The target is a bacterial acylphosphatase.

Target sequence: MNQCYIVSGMVQGVGFRYTIFKFVKKYYPDIKGYVKNLPDGTVEICVSGNSERINNLIEEIQRIQFYGYIEDIKEGRTFLSGHYSDFVIEY

Starting binder sequence: PSLEEIVEELLKVVKDPNLSFDEKLKKYVEIRVKYGLSNKELVKIQYKILEEMAKTDPIAKEAVKILKSGKSEDGYILADKLEDLFMKVLDQ

Computed backbone of the complex, before any changes:
Amino acid sequence: MNQCYIVSGMVQGVGFRYTIFKFVKKYYPDIKGYVKNLPDGTVEICVSGNSERINNLIEEIQRIQFYGYIEDIKEGRTFLSGHYSDFVIEY
Amino acid sequence: PSLEEIVEELLKVVKDPNLSFDEKLKKYVEIRVKYGLSNKELVKIQYKILEEMAKTDPIAKEAVKILKSGKSEDGYILADKLEDLFMKVLDQ
């Protein structure tokens, strides 16, 4: 599965990307891709890996503890995963 | 309050050895909301905290070195790198 997601809410400037990064590295080390701030104030999460694992990850992210808030998570474009061998914070 | 007063308040949080990363992050976000800080103000505050921490903290020293060596990068990209480096300093 190769999918990008767009997260809206109070998600920039609150440590959300770092929280997602640590969560994926700890509990979903099999999932590759990135998390990135977008200029419109949203966060993009692009992932490659097993479909059931990705679906579980996105479900858990909706309930992840952080000090902003999520308004919505939408499916975005198909992720062109290239040669991502790890999950990283992108710029 | 002035940015320097806010920096002093946040430095007490960042330097507190009894606070976990989660507790430090919570207090950081509370201060942002409390004072209605803009993104530009947050960038200035984060950089000032990193400079102060760099006096004694190797991770903060490396962070400041990375930020000073950053060149004609987009200001948006530099602000994002600054935030992530700031999070690493909180998470030690």
């Amino acid at each position: 599965m190769n999918q990008c997601y767009i997260v809206s809410g109070m998600v920039q400037g609150v440590g959300f990307r770092y929280t997602i990064f640590k969560f994926v590295k700890k509990y979903y080390p099999d999932i590759k891709g990135y998390v990135k701030n977008l200029p419109d104030g949203t966060v993009e999460i692009c992932v490659s890996g097993n479909s059931e694992r990705i679906n579980n990850l996105i479900e858990e992210i909706q309930r992840i503890q952080f000090y902003g808030y999520i308004e919505d998570i939408k499916e975005g474009r198909t992720f062109l995963s290239g040669h991502y061998s790890d999950f990283v914070i992108e710029y | 309050p002035s940015l320097e007063e806010i920096v002093e308040e946040l430095l007490k949080v960042v330097k507190d050895p009894n606070l976990s990363f989660d507790e430090k992050l919570k207090k950081y976000v509370e201060i942002r909301v409390k004072y209605g800080l803009s993104n530009k103000e947050l960038v200035k505050i984060q950089y000032k905290i990193l400079e102060e921490m760099a006096k004694t903290d190797p991770i903060a020293k490396e962070a400041v070195k990375i930020l000073k060596s950053g060149k004609s990068e987009d200001g948006y990209i530099l602000a994002d790198k600054l935030e992530d480096l700031f999070m690493k300093v909180l998470d030690q």

All structures and binding outcomes described here come from computational prediction, not from measurement.

## Design 1: D91Q

Binder D91, in helix 5, forms a salt bridge with target K22, hydrogen bonds to target Y18 and packs against both. With glutamine in its place, predicted affinity decreases sharply, and no reliable binding pose emerges. Glutamine can hydrogen bond but is longer and uncharged, so the lost pairing with the lysine is a likely cause.

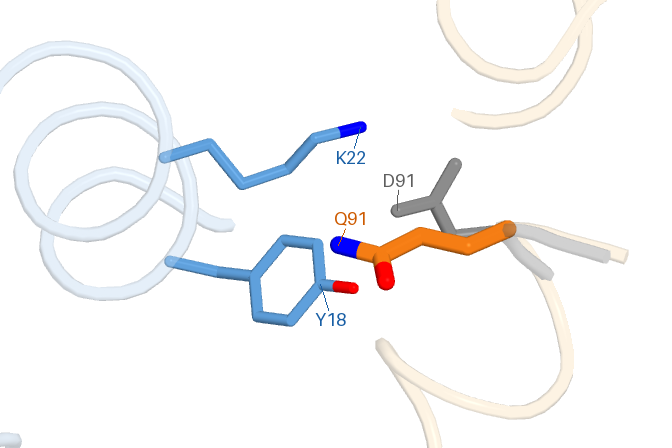
D91Q overlaid on the parent's pose near target Y18 and K22, with the old side chain gray, the new one orange and target residues blue. Only one of the repeated predictions is pictured each time, with dashes for its possible hydrogen bonds; only those that persist from model to model count as bonds in the text.

## Design 2: F21V

Binder F21, in helix 2, rests against target Y18. Mutating it to valine causes a large decrease in predicted affinity and leaves the pose uncertain. Valine is probably too small to replace the ring's contact with the tyrosine.

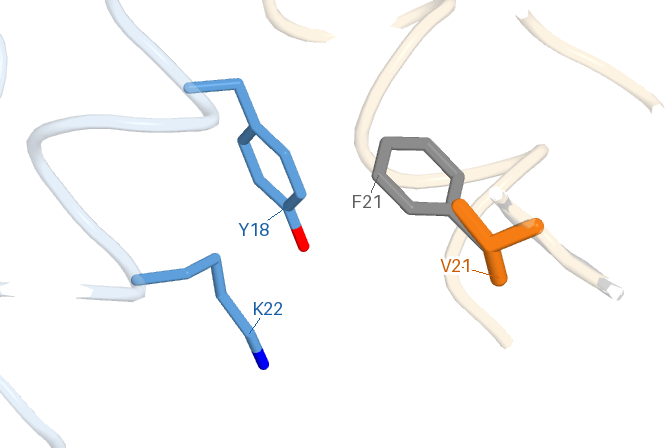
F21V beside target Y18 and K22.

## Design 3: D91R

Arginine replaces the binder aspartate that engages target Y18 and K22. Predicted affinity decreases steeply, with no dependable placement of the binder. Reversing the charge likely turns attraction to the lysine into repulsion.

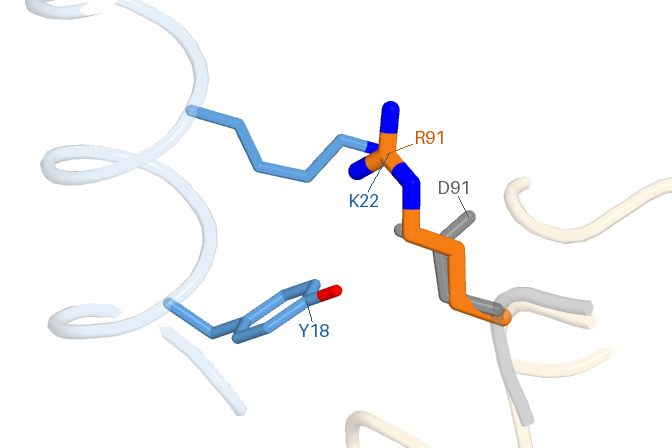
D91R overlaid on the parent's pose, with target Y18 and K22.

## Design 4: K81S

Binder K81, in helix 5, packs against target Y91. Serine here decreases predicted affinity, and the binding mode becomes unclear. Lysine's long aliphatic stem can lie along an aromatic ring, a contact that serine is probably too short to make.

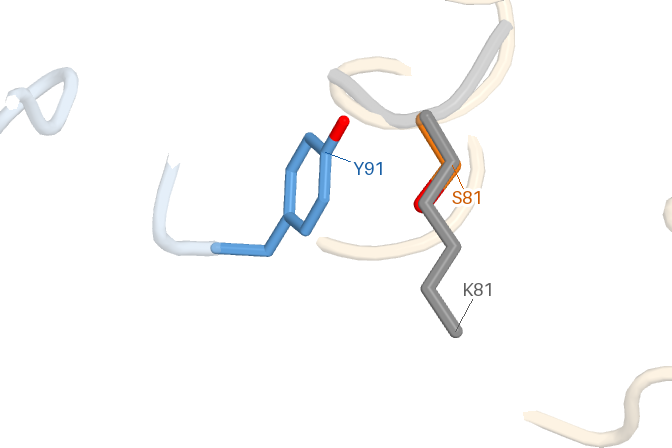
K81S beside target Y91.

## Design 5: D91I

This mutation puts isoleucine at the binder position that pairs with target K22 and hydrogen bonds to target Y18. The result is a large decrease in predicted affinity and no trustworthy pose. Neutral polar, positive and hydrophobic replacements have all fared poorly, suggesting that this site depends on the carboxylate.

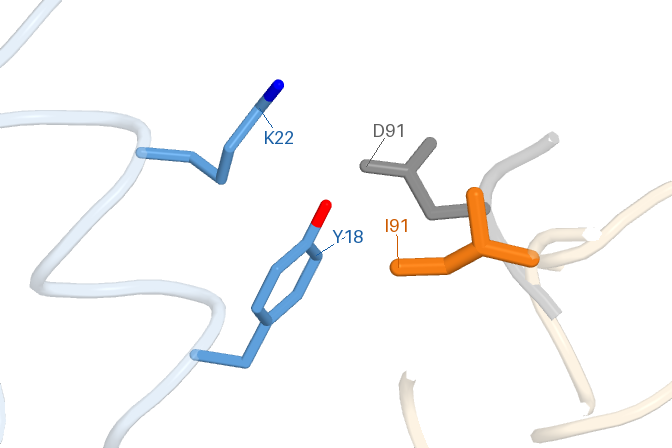
D91I beside target Y18 and K22.

## Design 6: E83D

Binder E83, in helix 5, lies against G13 in a target loop. Shortening it to aspartate decreases predicted affinity, and the complex is not modelled with confidence. Since the charge is unchanged, reach to the loop may be what matters.

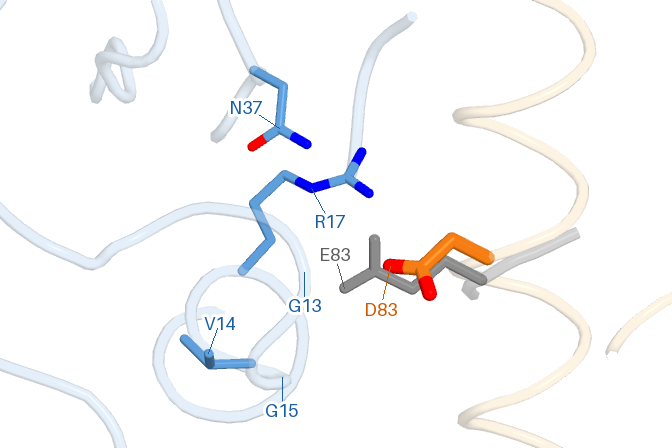
E83D with target G13, V14, G15, R17 and N37.

## Design 7: K26E

Binder K26, in helix 2, packs against target Y67. Predicted affinity is essentially unchanged with glutamate, and the starting sequence remains the parent. E26 still touches the tyrosine. Binder D22 loses its contacts with that residue, while binder E83 gains a hydrogen bond to the target G13 backbone. The sign of the charge seems to matter little here, perhaps because either side chain can pack through its stem.

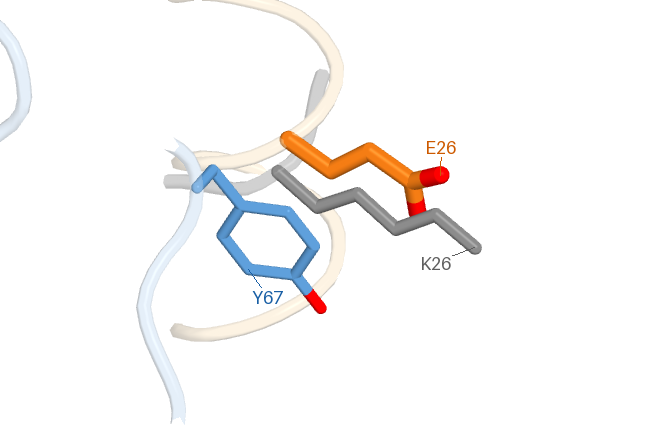
K26E beside target Y67.

## Design 8: Q46R

Binder Q46 sits in helix 3 and has no persistent contact with the target. Arginine increases predicted affinity, so this design becomes the parent sequence. R46 makes no lasting contact either, and binder R32 stops packing against target G13. The contacts do not explain the gain.

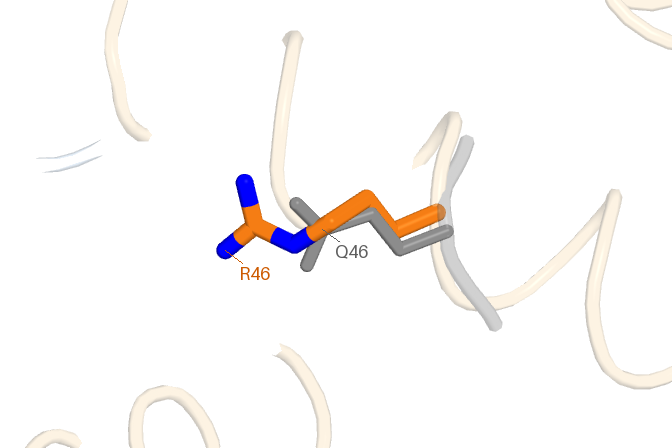
Q46R, with no target residue close enough to show.

## Design 9: D22Q, L25I and E83V

In the parent, binder D22 hydrogen bonds to target Y67, and both D22 and its helix 2 neighbor L25 pack against that ring. Binder E83 forms a salt bridge with target R17. Together, the mutations decrease predicted affinity sharply and yield no convincing pose. Valine cannot keep the salt bridge, and the other changes may disturb the fit around the tyrosine, but their effects cannot be separated.

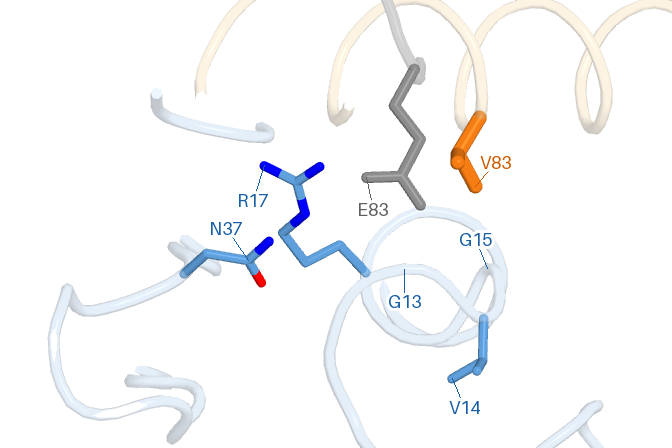
E83V with target G13, V14, G15, R17 and N37.

## Design 10: K88E

Binder K88, in helix 5, packs against target Y18. Predicted affinity increases with glutamate, and the mutation joins Q46R in the parent sequence. E88 keeps that contact, while binder I77 no longer packs on target Y91. No new contact accounts for the gain, though a negative charge may better suit a surface bearing target R17 and K22.

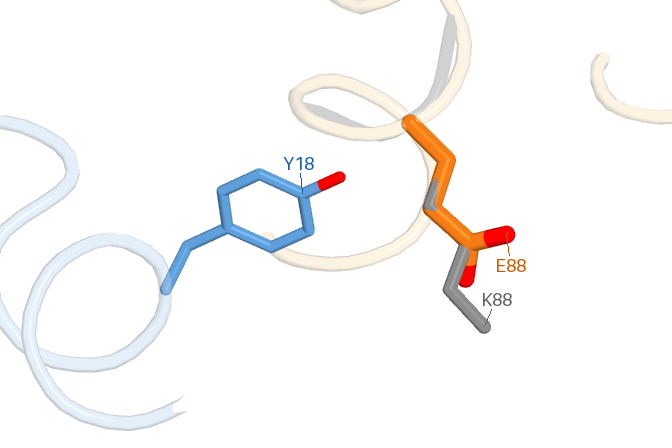
K88E beside target Y18.

## Design 11: K26F

Phenylalanine replaces the binder lysine that lies against target Y67. A large decrease in predicted affinity follows. F26 still packs on the tyrosine and binder I77 regains its packing on target Y91, but hydrogen bonds are lost from binder D22 to target Y67 and from binder R32 to the target G13 backbone. Because glutamate was tolerated here, the bulky, rigid ring may be the problem, shifting how helix 2 sits.

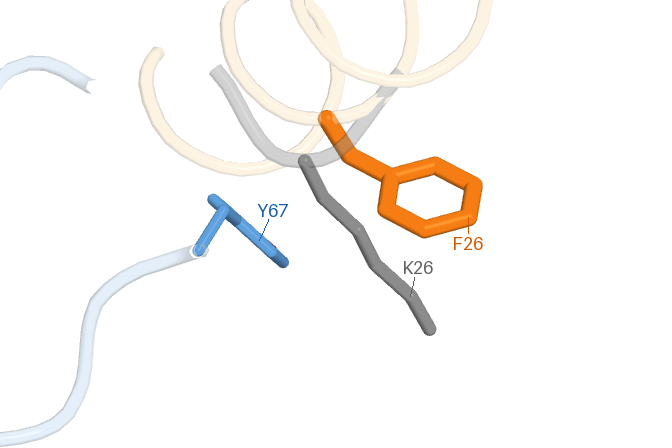
K26F beside target Y67.

## Design 12: R32L, I77V and D80N

Binder R32, in helix 2, hydrogen bonds to the backbone of target Q12 and G13. In helix 5, I77 only grazes target Y91. Binder D80 packs against target R17, N37 and Y91, with a salt bridge to R17 and a hydrogen bond to N37. The combination increases predicted affinity and is carried into the parent sequence.

L32 just brushes target M10 and G13, while V77 packs on target Y91. N80 gives up the salt bridge but hydrogen bonds to target R17 through its own backbone, and keeps its contacts with target N37 and Y91. Binder Y28 now hydrogen bonds to the target G13 backbone, and binder Y76 packs on target N37 and hydrogen bonds to its backbone. These new contacts may outweigh those lost, but no single mutation can be credited.

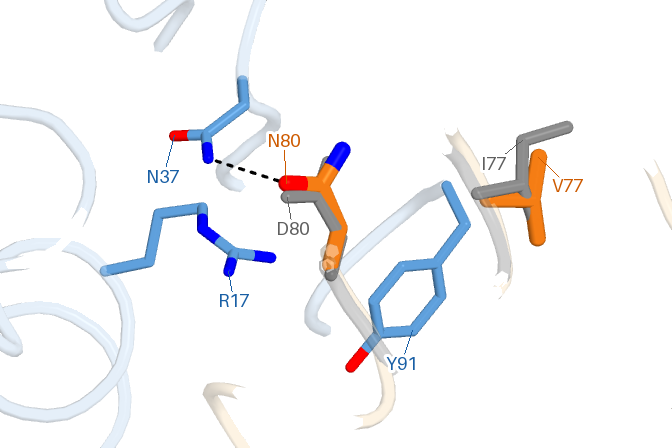
D80N and I77V with target R17, N37 and Y91.

## Design 13: L25Y

Binder L25 packs against target Y67. With tyrosine at this position, predicted affinity decreases greatly. Y25 packs on target V14 and Y67 and hydrogen bonds to the V14 backbone. However, binder D22 loses its hold on target Y67, and binder Y28 its bond to target G13. The larger ring probably makes its own contacts by displacing those of its neighbors.

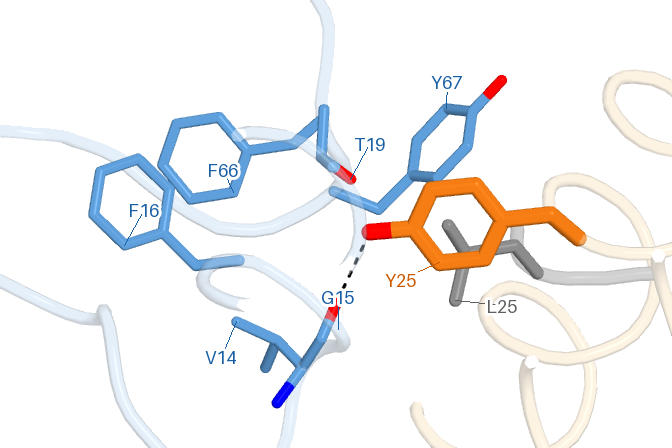
L25Y among target V14, G15, F16, T19, F66 and Y67.

## Design 14: E83D

In the current parent, binder E83 hydrogen bonds to the backbone of target G13, V14 and G15, packs on G13 and forms a salt bridge with target R17. Aspartate brings a large decrease in predicted affinity. D83 retains only the salt bridge, and binder Y28 also loses its bond to target G13. As design 6 suggested, glutamate's extra methylene seems necessary to reach the loop, whose backbone amides can cradle a carboxylate.

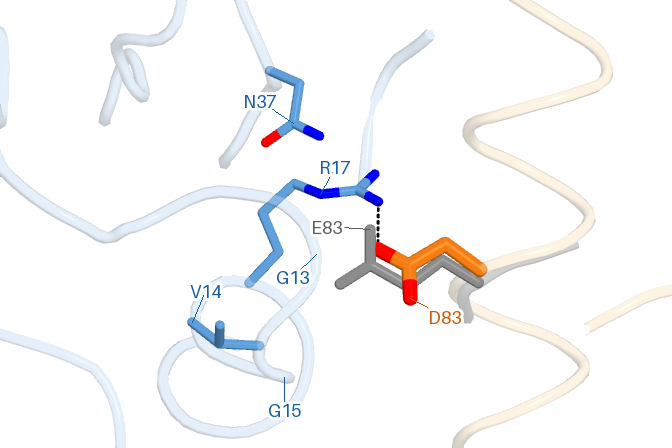
E83D with target G13, V14, G15, R17 and N37.

## Design 15: D84W

Binder D84, in helix 5, forms a salt bridge with target R17, hydrogen bonds to target Y91 and packs on target I89 and Y91. Mutation to tryptophan decreases predicted affinity. W84 spreads across target R17, Y18, F21, I89 and Y91 but makes neither polar interaction. Binder N80 stops packing on target Y91, and binder E83 trades its bonds to target V14 and G15 for one to target N37. Broader packing apparently does not make up for the disrupted polar network.

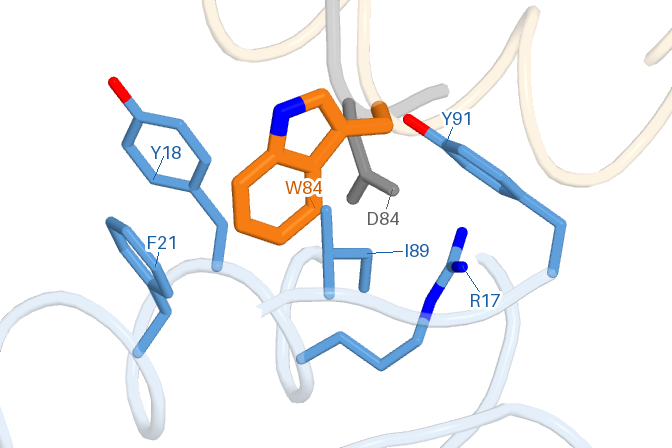
D84W with target R17, Y18, F21, I89 and Y91.

## Design 16: Y28F

Binder Y28, in helix 2, hydrogen bonds to the target G13 backbone. Removing its hydroxyl decreases predicted affinity sharply. F28 has no stable contact with the target, and binder D22 lets go of target Y67. The hydroxyl likely helps hold helix 2 in position against the loop.

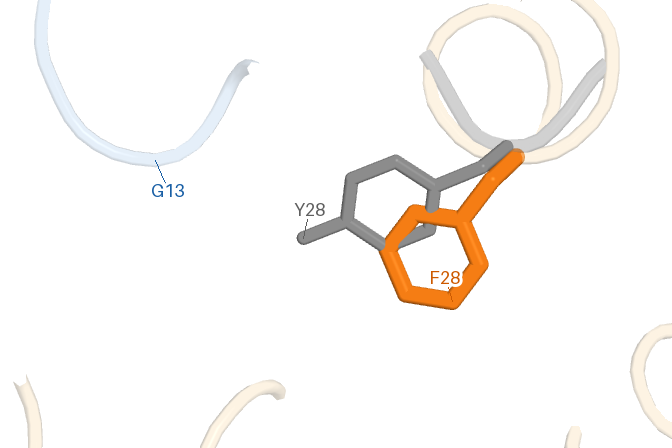
Y28F beside target G13.

## Best design

Design 12 is the best overall, carrying R32L, Q46R, I77V, D80N and K88E. Its predicted affinity is far higher than that of the starting sequence, and its interface is modelled with confidence.

Final binder sequence: PSLEEIVEELLKVVKDPNLSFDEKLKKYVEILVKYGLSNKELVKIRYKILEEMAKTDPIAKEAVKILKSGKSEDGYVLANKLEDLFMEVLDQ

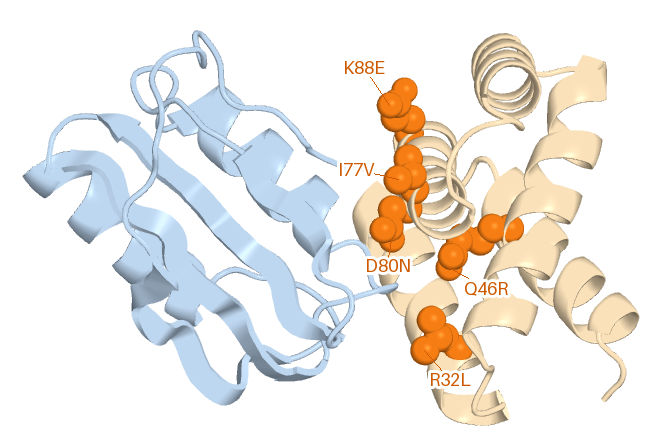
The final complex, with the target pale blue, the binder pale orange and side chains that differ from the start shown as orange spheres.

## What the predictions favor

The predictions favor a binder that presents precisely placed acidic side chains from helix 5. Binder position 83 calls for glutamate, long enough to reach the target G13–G15 backbone while pairing with target R17. Aspartate suits position 84, facing target R17 and Y91, and position 91, facing target Y18 and K22. Glutamate is also preferred over lysine at position 88.

Target tyrosines provide much of the packing surface. Y18 is met by binder F21 and M87, Y91 by binder V77, N80 and K81, and Y67 by binder D22, L25, K26 and V29. An aromatic ring is favored at binder position 21 and a long side chain at 81, while 26 accepts a flexible side chain of either charge. Binder Y28 needs its hydroxyl for the target G13 backbone. Binder Y76 and N80 engage target N37, though their individual contributions are untested.

The changes to avoid, according to the predictions, are shortening binder residues 21, 81 or 83, removing the carboxylate at 91 or the hydroxyl at 28, and introducing bulky aromatics at 25, 26 or 84. Those rings touch the target, but each comes with the loss of existing hydrogen bonds and a decrease in predicted affinity.